User: How does an antibody grip a site crowded with charged side chains, with only a few hydrophobic ones among them? The target is large ribosomal subunit protein bL21 from Lactobacillus johnsonii, and the binder is an Fv.

Target: MYAVIKTGGKQYKVAKGDSVFVEKLEVKPGDEVTFDEVILVNDGKSTKIGTPVVEGAKVVAKVEKQGKEKKVVTFKYKPKKHSHTKYGHRQPYTKVTIESIEA

Starting design: VH: QVQLVQSGAEVKKPGSSVKVSCKASGYSISGSSINWVRQAPGQGLEYLGIIRTVFGDTNYNEKFKGRVTITADKSTSTAYMELSSLRSEDTAVYYCAREKLVIGKIVLKLMVWGQGTMVTVSS VL: DVVMTQSPLSLPVTLGQPASISCRSSQSLVSDDGTTDLYWFQQRPGQSPRRLIYQASKRDSGVPDRFSGSGSGTDFTLKISRVEAEDVGVYYCMQDLHSPNTFGQGTKLEIK

Predicted complex (target, then binder):
Amino acid sequence: MYAVIKTGGKQYKVAKGDSVFVEKLEVKPGDEVTFDEVILVNDGKSTKIGTPVVEGAKVVAKVEKQGKEKKVVTFKYKPKKHSHTKYGHRQPYTKVTIESIEA
Amino acid sequence: QVQLVQSGAEVKKPGSSVKVSCKASGYSISGSSINWVRQAPGQGLEYLGIIRTVFGDTNYNEKFKGRVTITADKSTSTAYMELSSLRSEDTAVYYCAREKLVIGKIVLKLMVWGQGTMVTVSS
Amino acid sequence: DVVMTQSPLSLPVTLGQPASISCRSSQSLVSDDGTTDLYWFQQRPGQSPRRLIYQASKRDSGVPDRFSGSGSGTDFTLKISRVEAEDVGVYYCMQDLHSPNTFGQGTKLEIK
């Protein structure tokens, strides 16, 4: 059984027990959270597809930690010289563990 | 709509125990945390502890460690708070409060309170 | 334990006038993620508490916009821009960063 959730403008395929790194949420480690934007649920027999969400479907997760990804140096071709000093960007994330999918 | 209905008032003798129930109506308590708070007559609020219903983990105010036990029964959507070795200073109204964090376009922190349960400890 | 100190403890207010309640914590309430774990509750006479404000400044669902919270670190304020009769009750601040959660002693708001 798996679902597709939408959070932070991104979609994630999730199953019970998965660790998922989502866009940062204003939550604390140890919090229980419910994702209510469930786009798709597959129960192994059939697929429910949302229009735009699957009515009554929810995904419950535990917040494991707040963090940032490692620094990423990005190079882009630029015809103009004197482009600025490259900056590393750490992308904020919230790590969650999927505990249940309710459909 | 979620409503929390608590068990009725109790009169207890010192040294005994009390178990207060808190039943969610209209929804399962799964995916919520249940907090317990008390208020002695004419006084302010005092925090007892919490249970997180998916994981079953608890955290207690150290003042009550060893005397308080918080549990939940998902099949009946009911949380319980048991306070043992009762003393007269435990006379209070005991409240449960459910908090649920819903992640949609924004993070919503939803909270609902029970009506309170008066526990009177007297000889 | 983190001590939460409210001022004033009694607040008589004329209908339609503003009210302001101060709360001070003995320790910073800013968590590692930069949020502030300070809450305001209202308890009307004979009723259960009701959360008004979370994270110092965010109104809970269904709370009128005449209620606002502000502050950071250790100093916080709840303001009511225009007091109405239904605002009578006791107001509590609470911190949720340091175990155990602790409440202020309460501010009783009354109509003059």

Reply: It has to replace the water around those polar groups with suitable partners while covering what nonpolar surface it can. Every structure and outcome here is computed, and none rests on a binding measurement. Binder residues carry H: or L: for the heavy or light chain, target residues have no prefix, and numbering is sequential along each chain. Each round makes a substitution in the running best, initially the starting design.

User: H:V107 in CDR-H3 only grazes L25, E26 and V27. How does H:V107W look for binding?

Reply: Poor; predicted binding deteriorates. The variant has no reliable pose, so its contacts are unknown, but an indole may be too bulky beside this target loop.

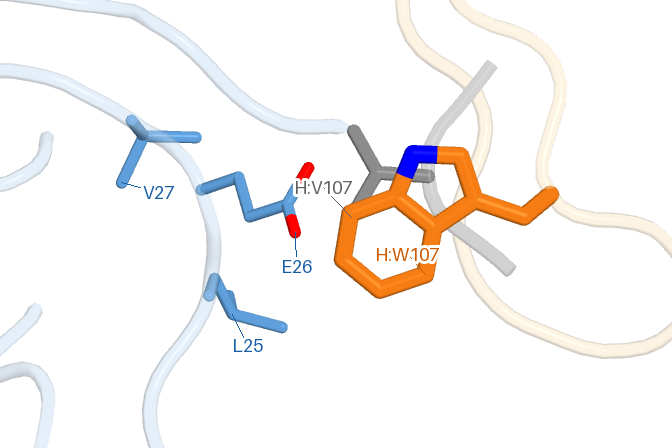
H:V107W near L25, E26 and V27, with the old side chain gray, the new one orange and target residues blue. The close-ups each come from a single predicted structure, whose polar contacts are dashed; a bond that most other predictions lack is treated as absent in the text.

User: H:V54 in CDR-H2 makes a backbone hydrogen bond to E32 and rests against E32, V60 and E99. Is the H:V54K variant predicted to bind more strongly?

Reply: No, it appears to bind more weakly, and no dependable pose emerges. Lysine could in principle pair with the glutamates, but its long chain probably lacks room.

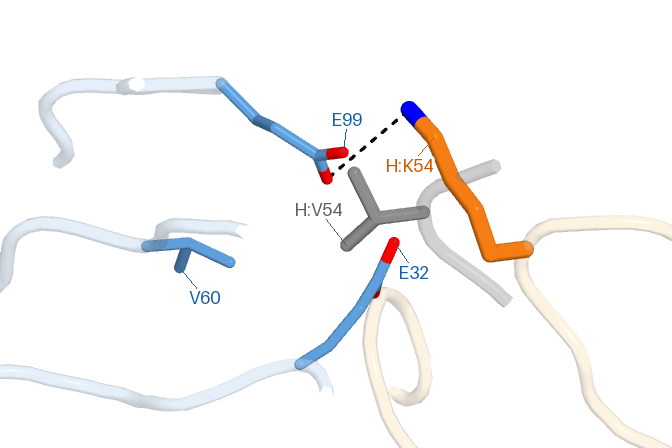
H:V54K beside E32, V60 and E99.

User: H:G31 in CDR-H1 lightly brushes E32, T34 and V60. Does H:G31R give the target a stronger partner than the running best?

Reply: No, a weaker one is predicted, with its placement uncertain. Glycine may allow a close approach or a backbone shape that arginine cannot.

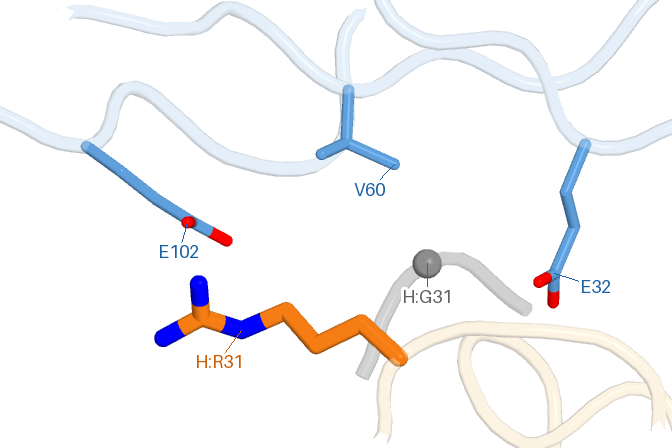
H:G31R laid onto the earlier design's pose, with E32, V60 and E102.

User: H:I103 in CDR-H3 nestles against L25, V33, T34 and F35, and its backbone hydrogen-bonds to those of T34 and D36. What is the net effect of H:I103L?

Reply: A net loss in predicted binding, without a trustworthy pose. Leucine is the same size but branches farther from the backbone, which suggests that this hydrophobic patch is selective about shape.

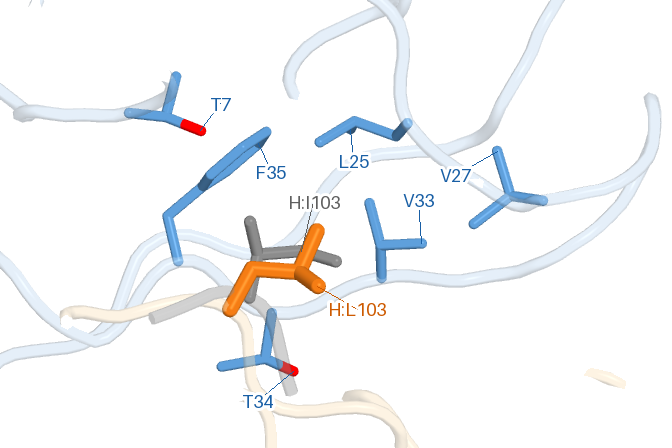
H:I103L among L25, V33, T34 and F35.

User: Back at H:V54, against E32, V60 and E99, how does H:V54H look?

Reply: Poor; modelled binding deteriorates. The new contacts cannot be assigned, but histidine and lysine are both larger and more polar than valine, and either property could be responsible.

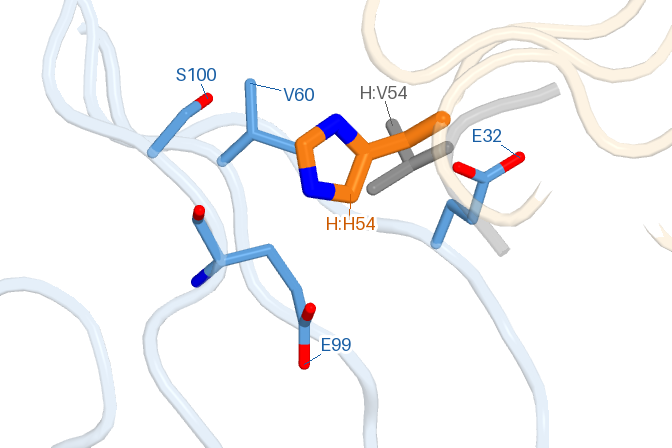
H:V54H with E32, V60, E99 and S100.

User: H:S32 in CDR-H1 makes a backbone hydrogen bond to the target's E32. Is H:S32N predicted to bind more strongly?

Reply: No, it appears weaker, and its pose is unresolved. The larger amide might disturb the loop geometry that presents the backbone to E32.

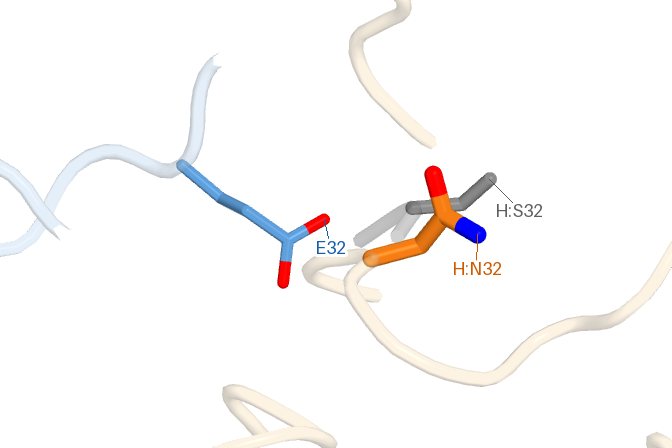
H:S32N next to the target's E32.

User: H:V102 in CDR-H3 leans on D36. Could you check whether H:V102N makes a stronger partner?

Reply: It makes a weaker one in the prediction, with no settled pose. Valine favors an extended backbone more than asparagine does, so it may help its neighbors on either side pair with the target strand.

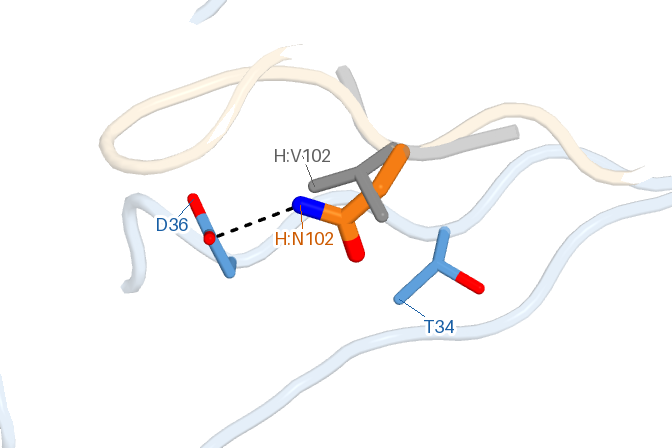
H:V102N alongside T34 and D36.

User: H:L101 in CDR-H3 contacts D31 and V33 and pairs backbone to backbone with T34. What is the net effect of H:L101I?

Reply: A large net gain in predicted binding, making this the running best. Isoleucine keeps the same contacts, while H:K105 gains a salt bridge to E37 and H:F55 loses its packing against E32. Branching at the beta carbon may steady the strand-like backbone, though the contacts alone hardly explain so large a change.

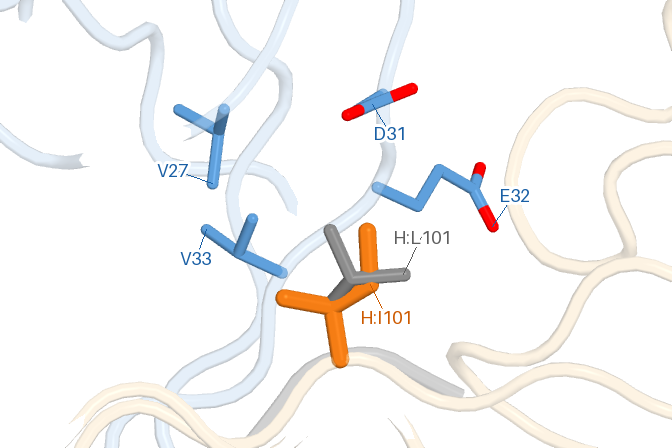
H:L101I with V27, D31, E32 and V33.

User: H:K100 in CDR-H3 lies against T34, close to the like charge of the target's K58. How does H:K100R look?

Reply: Unremarkable, with predicted binding about unchanged, so lysine stays. Arginine makes no consistent target contact, which suggests that packing against T34 from here is dispensable.

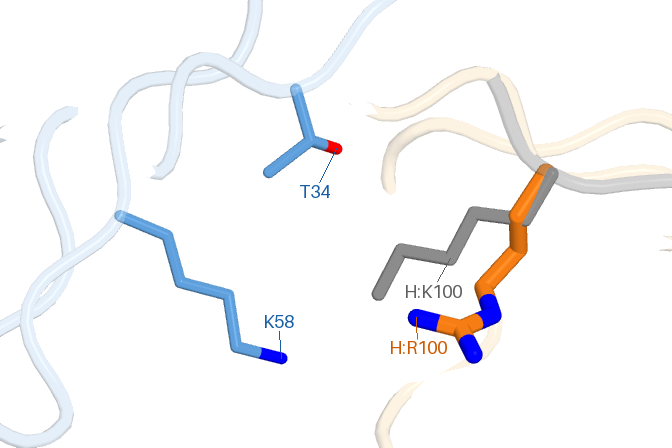
H:K100R near the target's T34 and K58.

User: H:K105 in CDR-H3 now has that salt bridge to E37. Is H:K105L predicted to bind more strongly?

Reply: No, it appears to bind more weakly. Leucine only skims E37 and cannot balance its charge, so the lost ion pair is the likely cost.

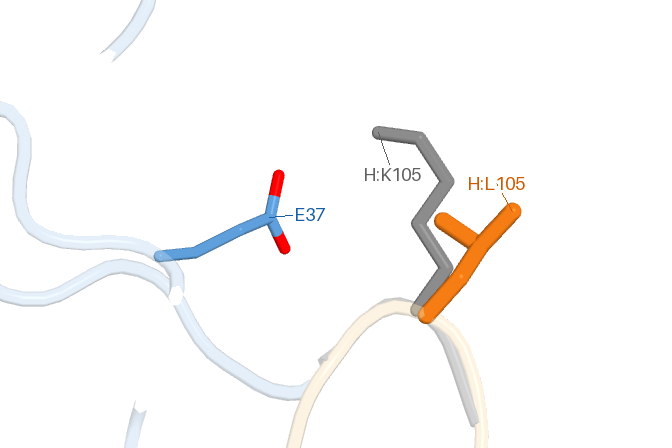
H:K105L beside E37.

User: L:D33 in CDR-L1 has only glancing contact with K24, V27 and Q66. Does L:D33F give the target a stronger partner?

Reply: Yes, a stronger partner is predicted, and L:D33F joins H:L101I in the running best. The ring settles against Q66 and G67. It probably covers surface that the short aspartate could not, and is easier to remove from water.

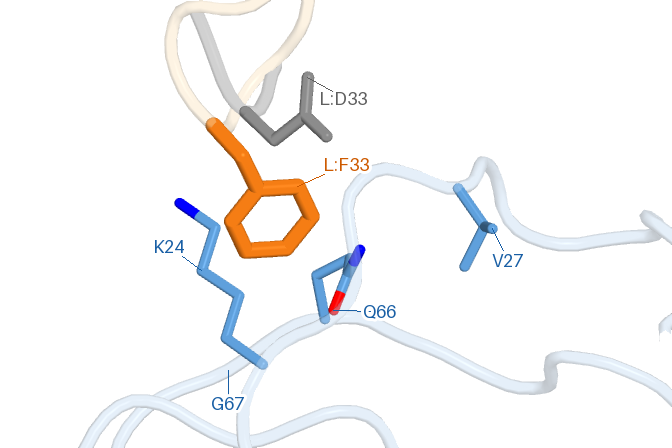
L:D33F with K24, V27, Q66 and G67.

User: H:I103 still sits against L25, V33, T34 and F35, with backbone bonds to T34 and D36. What is the net effect of H:I103F?

Reply: A net loss in computed binding. Phenylalanine keeps the backbone bonds but trades packing against T34 for V27, and the pose shifts. H:V102 picks up T34, but H:S30 loses a hydrogen bond to E102, H:R52 comes off E32, and H:E99 nears the like-charged D31. As with leucine, the shape seems to suit the patch less well.

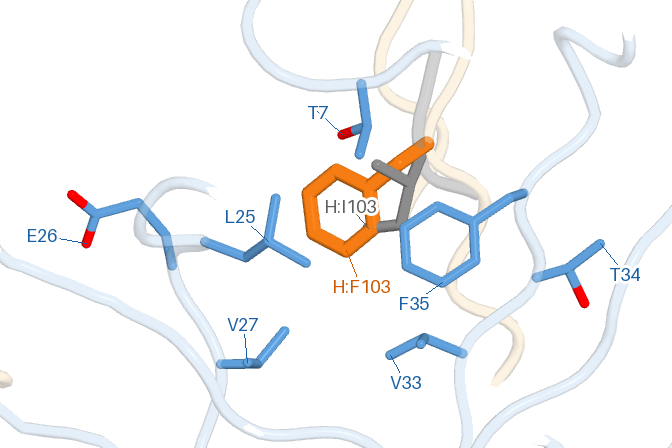
H:I103F among L25, V27, V33, T34 and F35.

User: L:D96 in CDR-L3 holds K28 through a salt bridge and a backbone hydrogen bond. How does L:D96E look?

Reply: Unremarkable; expected binding is about the same, and aspartate stays. Glutamate keeps the salt bridge without the backbone bond. Elsewhere L:F33 gains contact with P29, and H:S32 loses its bond to E32. The negative charge may matter more than side-chain length.

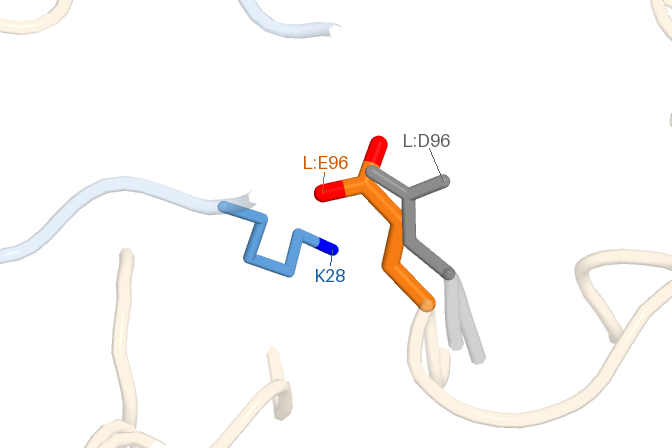
L:D96E next to K28.

User: H:T53 in CDR-H2 hydrogen-bonds to E32 through its backbone. Is H:T53H predicted to bind more strongly?

Reply: No, it appears to bind far more weakly. Histidine scarcely reaches E32, H:I103 loses its T34 packing and its backbone bond to D36, and L:K58 in CDR-L2 loses its salt bridge to E26. Although H:K105 gains a bridge to D36, like charges approach each other: H:E99 near D31, and H:K109 near K28. The ring may distort CDR-H2 enough to unsettle the wider interface.

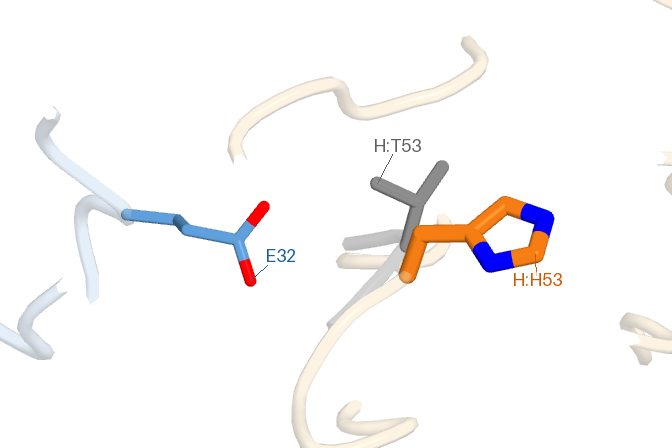
H:T53H beside E32.

User: H:G31 still just brushes E32, T34 and V60. Could you check whether H:G31S makes a stronger partner?

Reply: It makes a far weaker one, as modelled. Serine only grazes those residues and the target's K58. The H:S30 bond to E102 goes, as does the packing of H:R52 against E32 and H:I103 against T34, while the previous round's D36 bridge and like-charge approaches recur. With both serine and arginine disfavored, the loop probably relies on glycine's flexibility or minimal size.

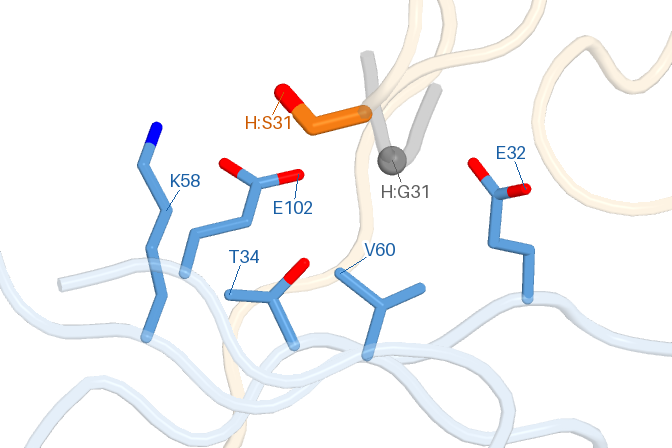
H:G31S with the target's E32, T34, K58, V60 and E102.

User: H:V54 retains its backbone bond to E32 and its contacts with E32, V60 and E99. What is the net effect of H:V54A?

Reply: A net gain in predicted binding, so it enters the running best. Alanine keeps the backbone bond and the packing against E32 and E99 but gives up V60, and H:S32 loses its bond to E32. Those losses do not explain a gain. Taken with lysine and histidine, the result suggests a cramped spot where a small side chain fits most easily.

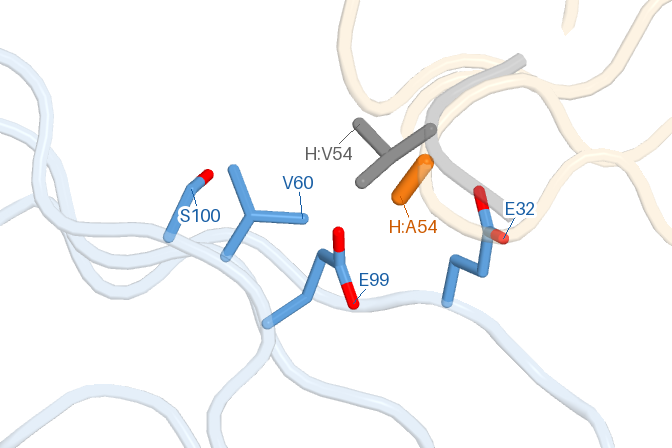
H:V54A near E32, V60, E99 and S100.

User: Next door, H:F55 makes a backbone bond to E32 and lies against E32, K62 and E99. How does H:F55H look?

Reply: Poor; predicted binding deteriorates. Histidine keeps K62 and E99 but releases E32, as does H:T53. H:I103 loses its T34 packing and D36 backbone bond, and the charge rearrangements seen with H:T53H return. The larger, less polar phenyl ring may brace CDR-H2 better against the aliphatic stems of these charged residues.

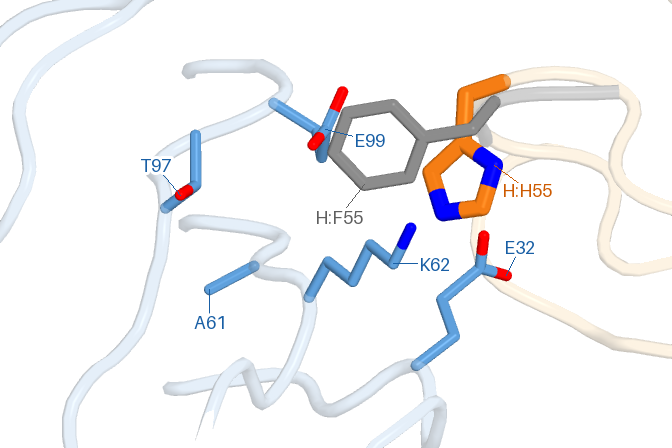
H:F55H with E32, K62 and E99.

User: H:K100 remains against T34 and near the target's K58. Is H:K100Q predicted to bind more strongly?

Reply: No, it appears weaker. Glutamine hardly meets T34, but arginine lost that contact without penalty. Positive charge is the likelier distinction, perhaps because the site is acidic overall despite the nearby K58.

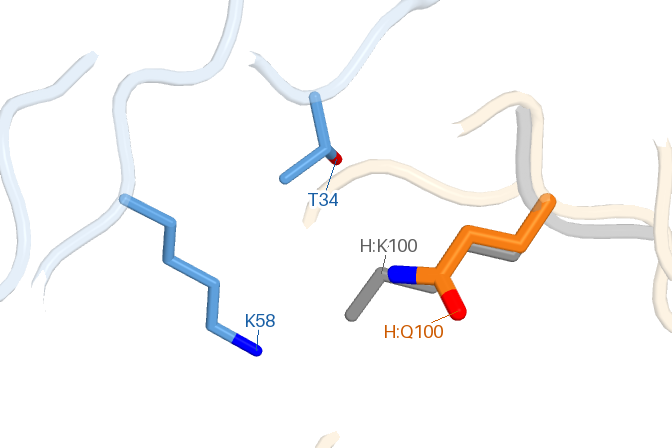
H:K100Q near the target's T34 and K58.

User: Which design ranks best overall?

Reply: The one carrying H:L101I, L:D33F and H:V54A. It is predicted to bind far better than the start, and its interface is modelled with confidence.

Final design: VH: QVQLVQSGAEVKKPGSSVKVSCKASGYSISGSSINWVRQAPGQGLEYLGIIRTAFGDTNYNEKFKGRVTITADKSTSTAYMELSSLRSEDTAVYYCAREKIVIGKIVLKLMVWGQGTMVTVSS VL: DVVMTQSPLSLPVTLGQPASISCRSSQSLVSDFGTTDLYWFQQRPGQSPRRLIYQASKRDSGVPDRFSGSGSGTDFTLKISRVEAEDVGVYYCMQDLHSPNTFGQGTKLEIK

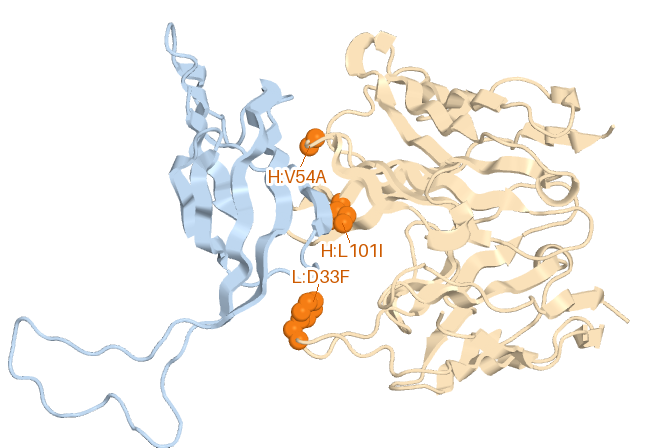
The whole final complex, with the target pale blue, the binder pale orange and the side chains that differ from the start as orange spheres.

User: What does this target want from a binder?

Reply: The predictions favor a CDR-H3 that pairs with the backbone of T34 and D36 through a beta-branched stretch: H:I101, H:V102 and H:I103, the last fitting against L25, V33 and F35. They also favor backbone bonds from CDR-H2 to E32, with threonine at H:53, a small alanine at H:54 and phenylalanine at H:55.

Around that core, they favor matched charges: H:K105 with E37, L:K58 with E26, and L:D37 plus an acid at L:96 with K28. The final model also pairs H:R52 with D31 and H:D57 with K62, though of all these bridging residues only H:K105 is tested by removing its charge. A positive residue suits H:100, and phenylalanine at L:33 covers P29 and Q66.

They disfavor added bulk at H:G31, H:S32, H:T53, H:54 and H:V107, asparagine at H:102, histidine at H:55, and neutral replacements for H:K100 or H:K105. At H:101 and H:103, hydrophobicity alone appears insufficient, since even leucine is predicted to bind less well than isoleucine.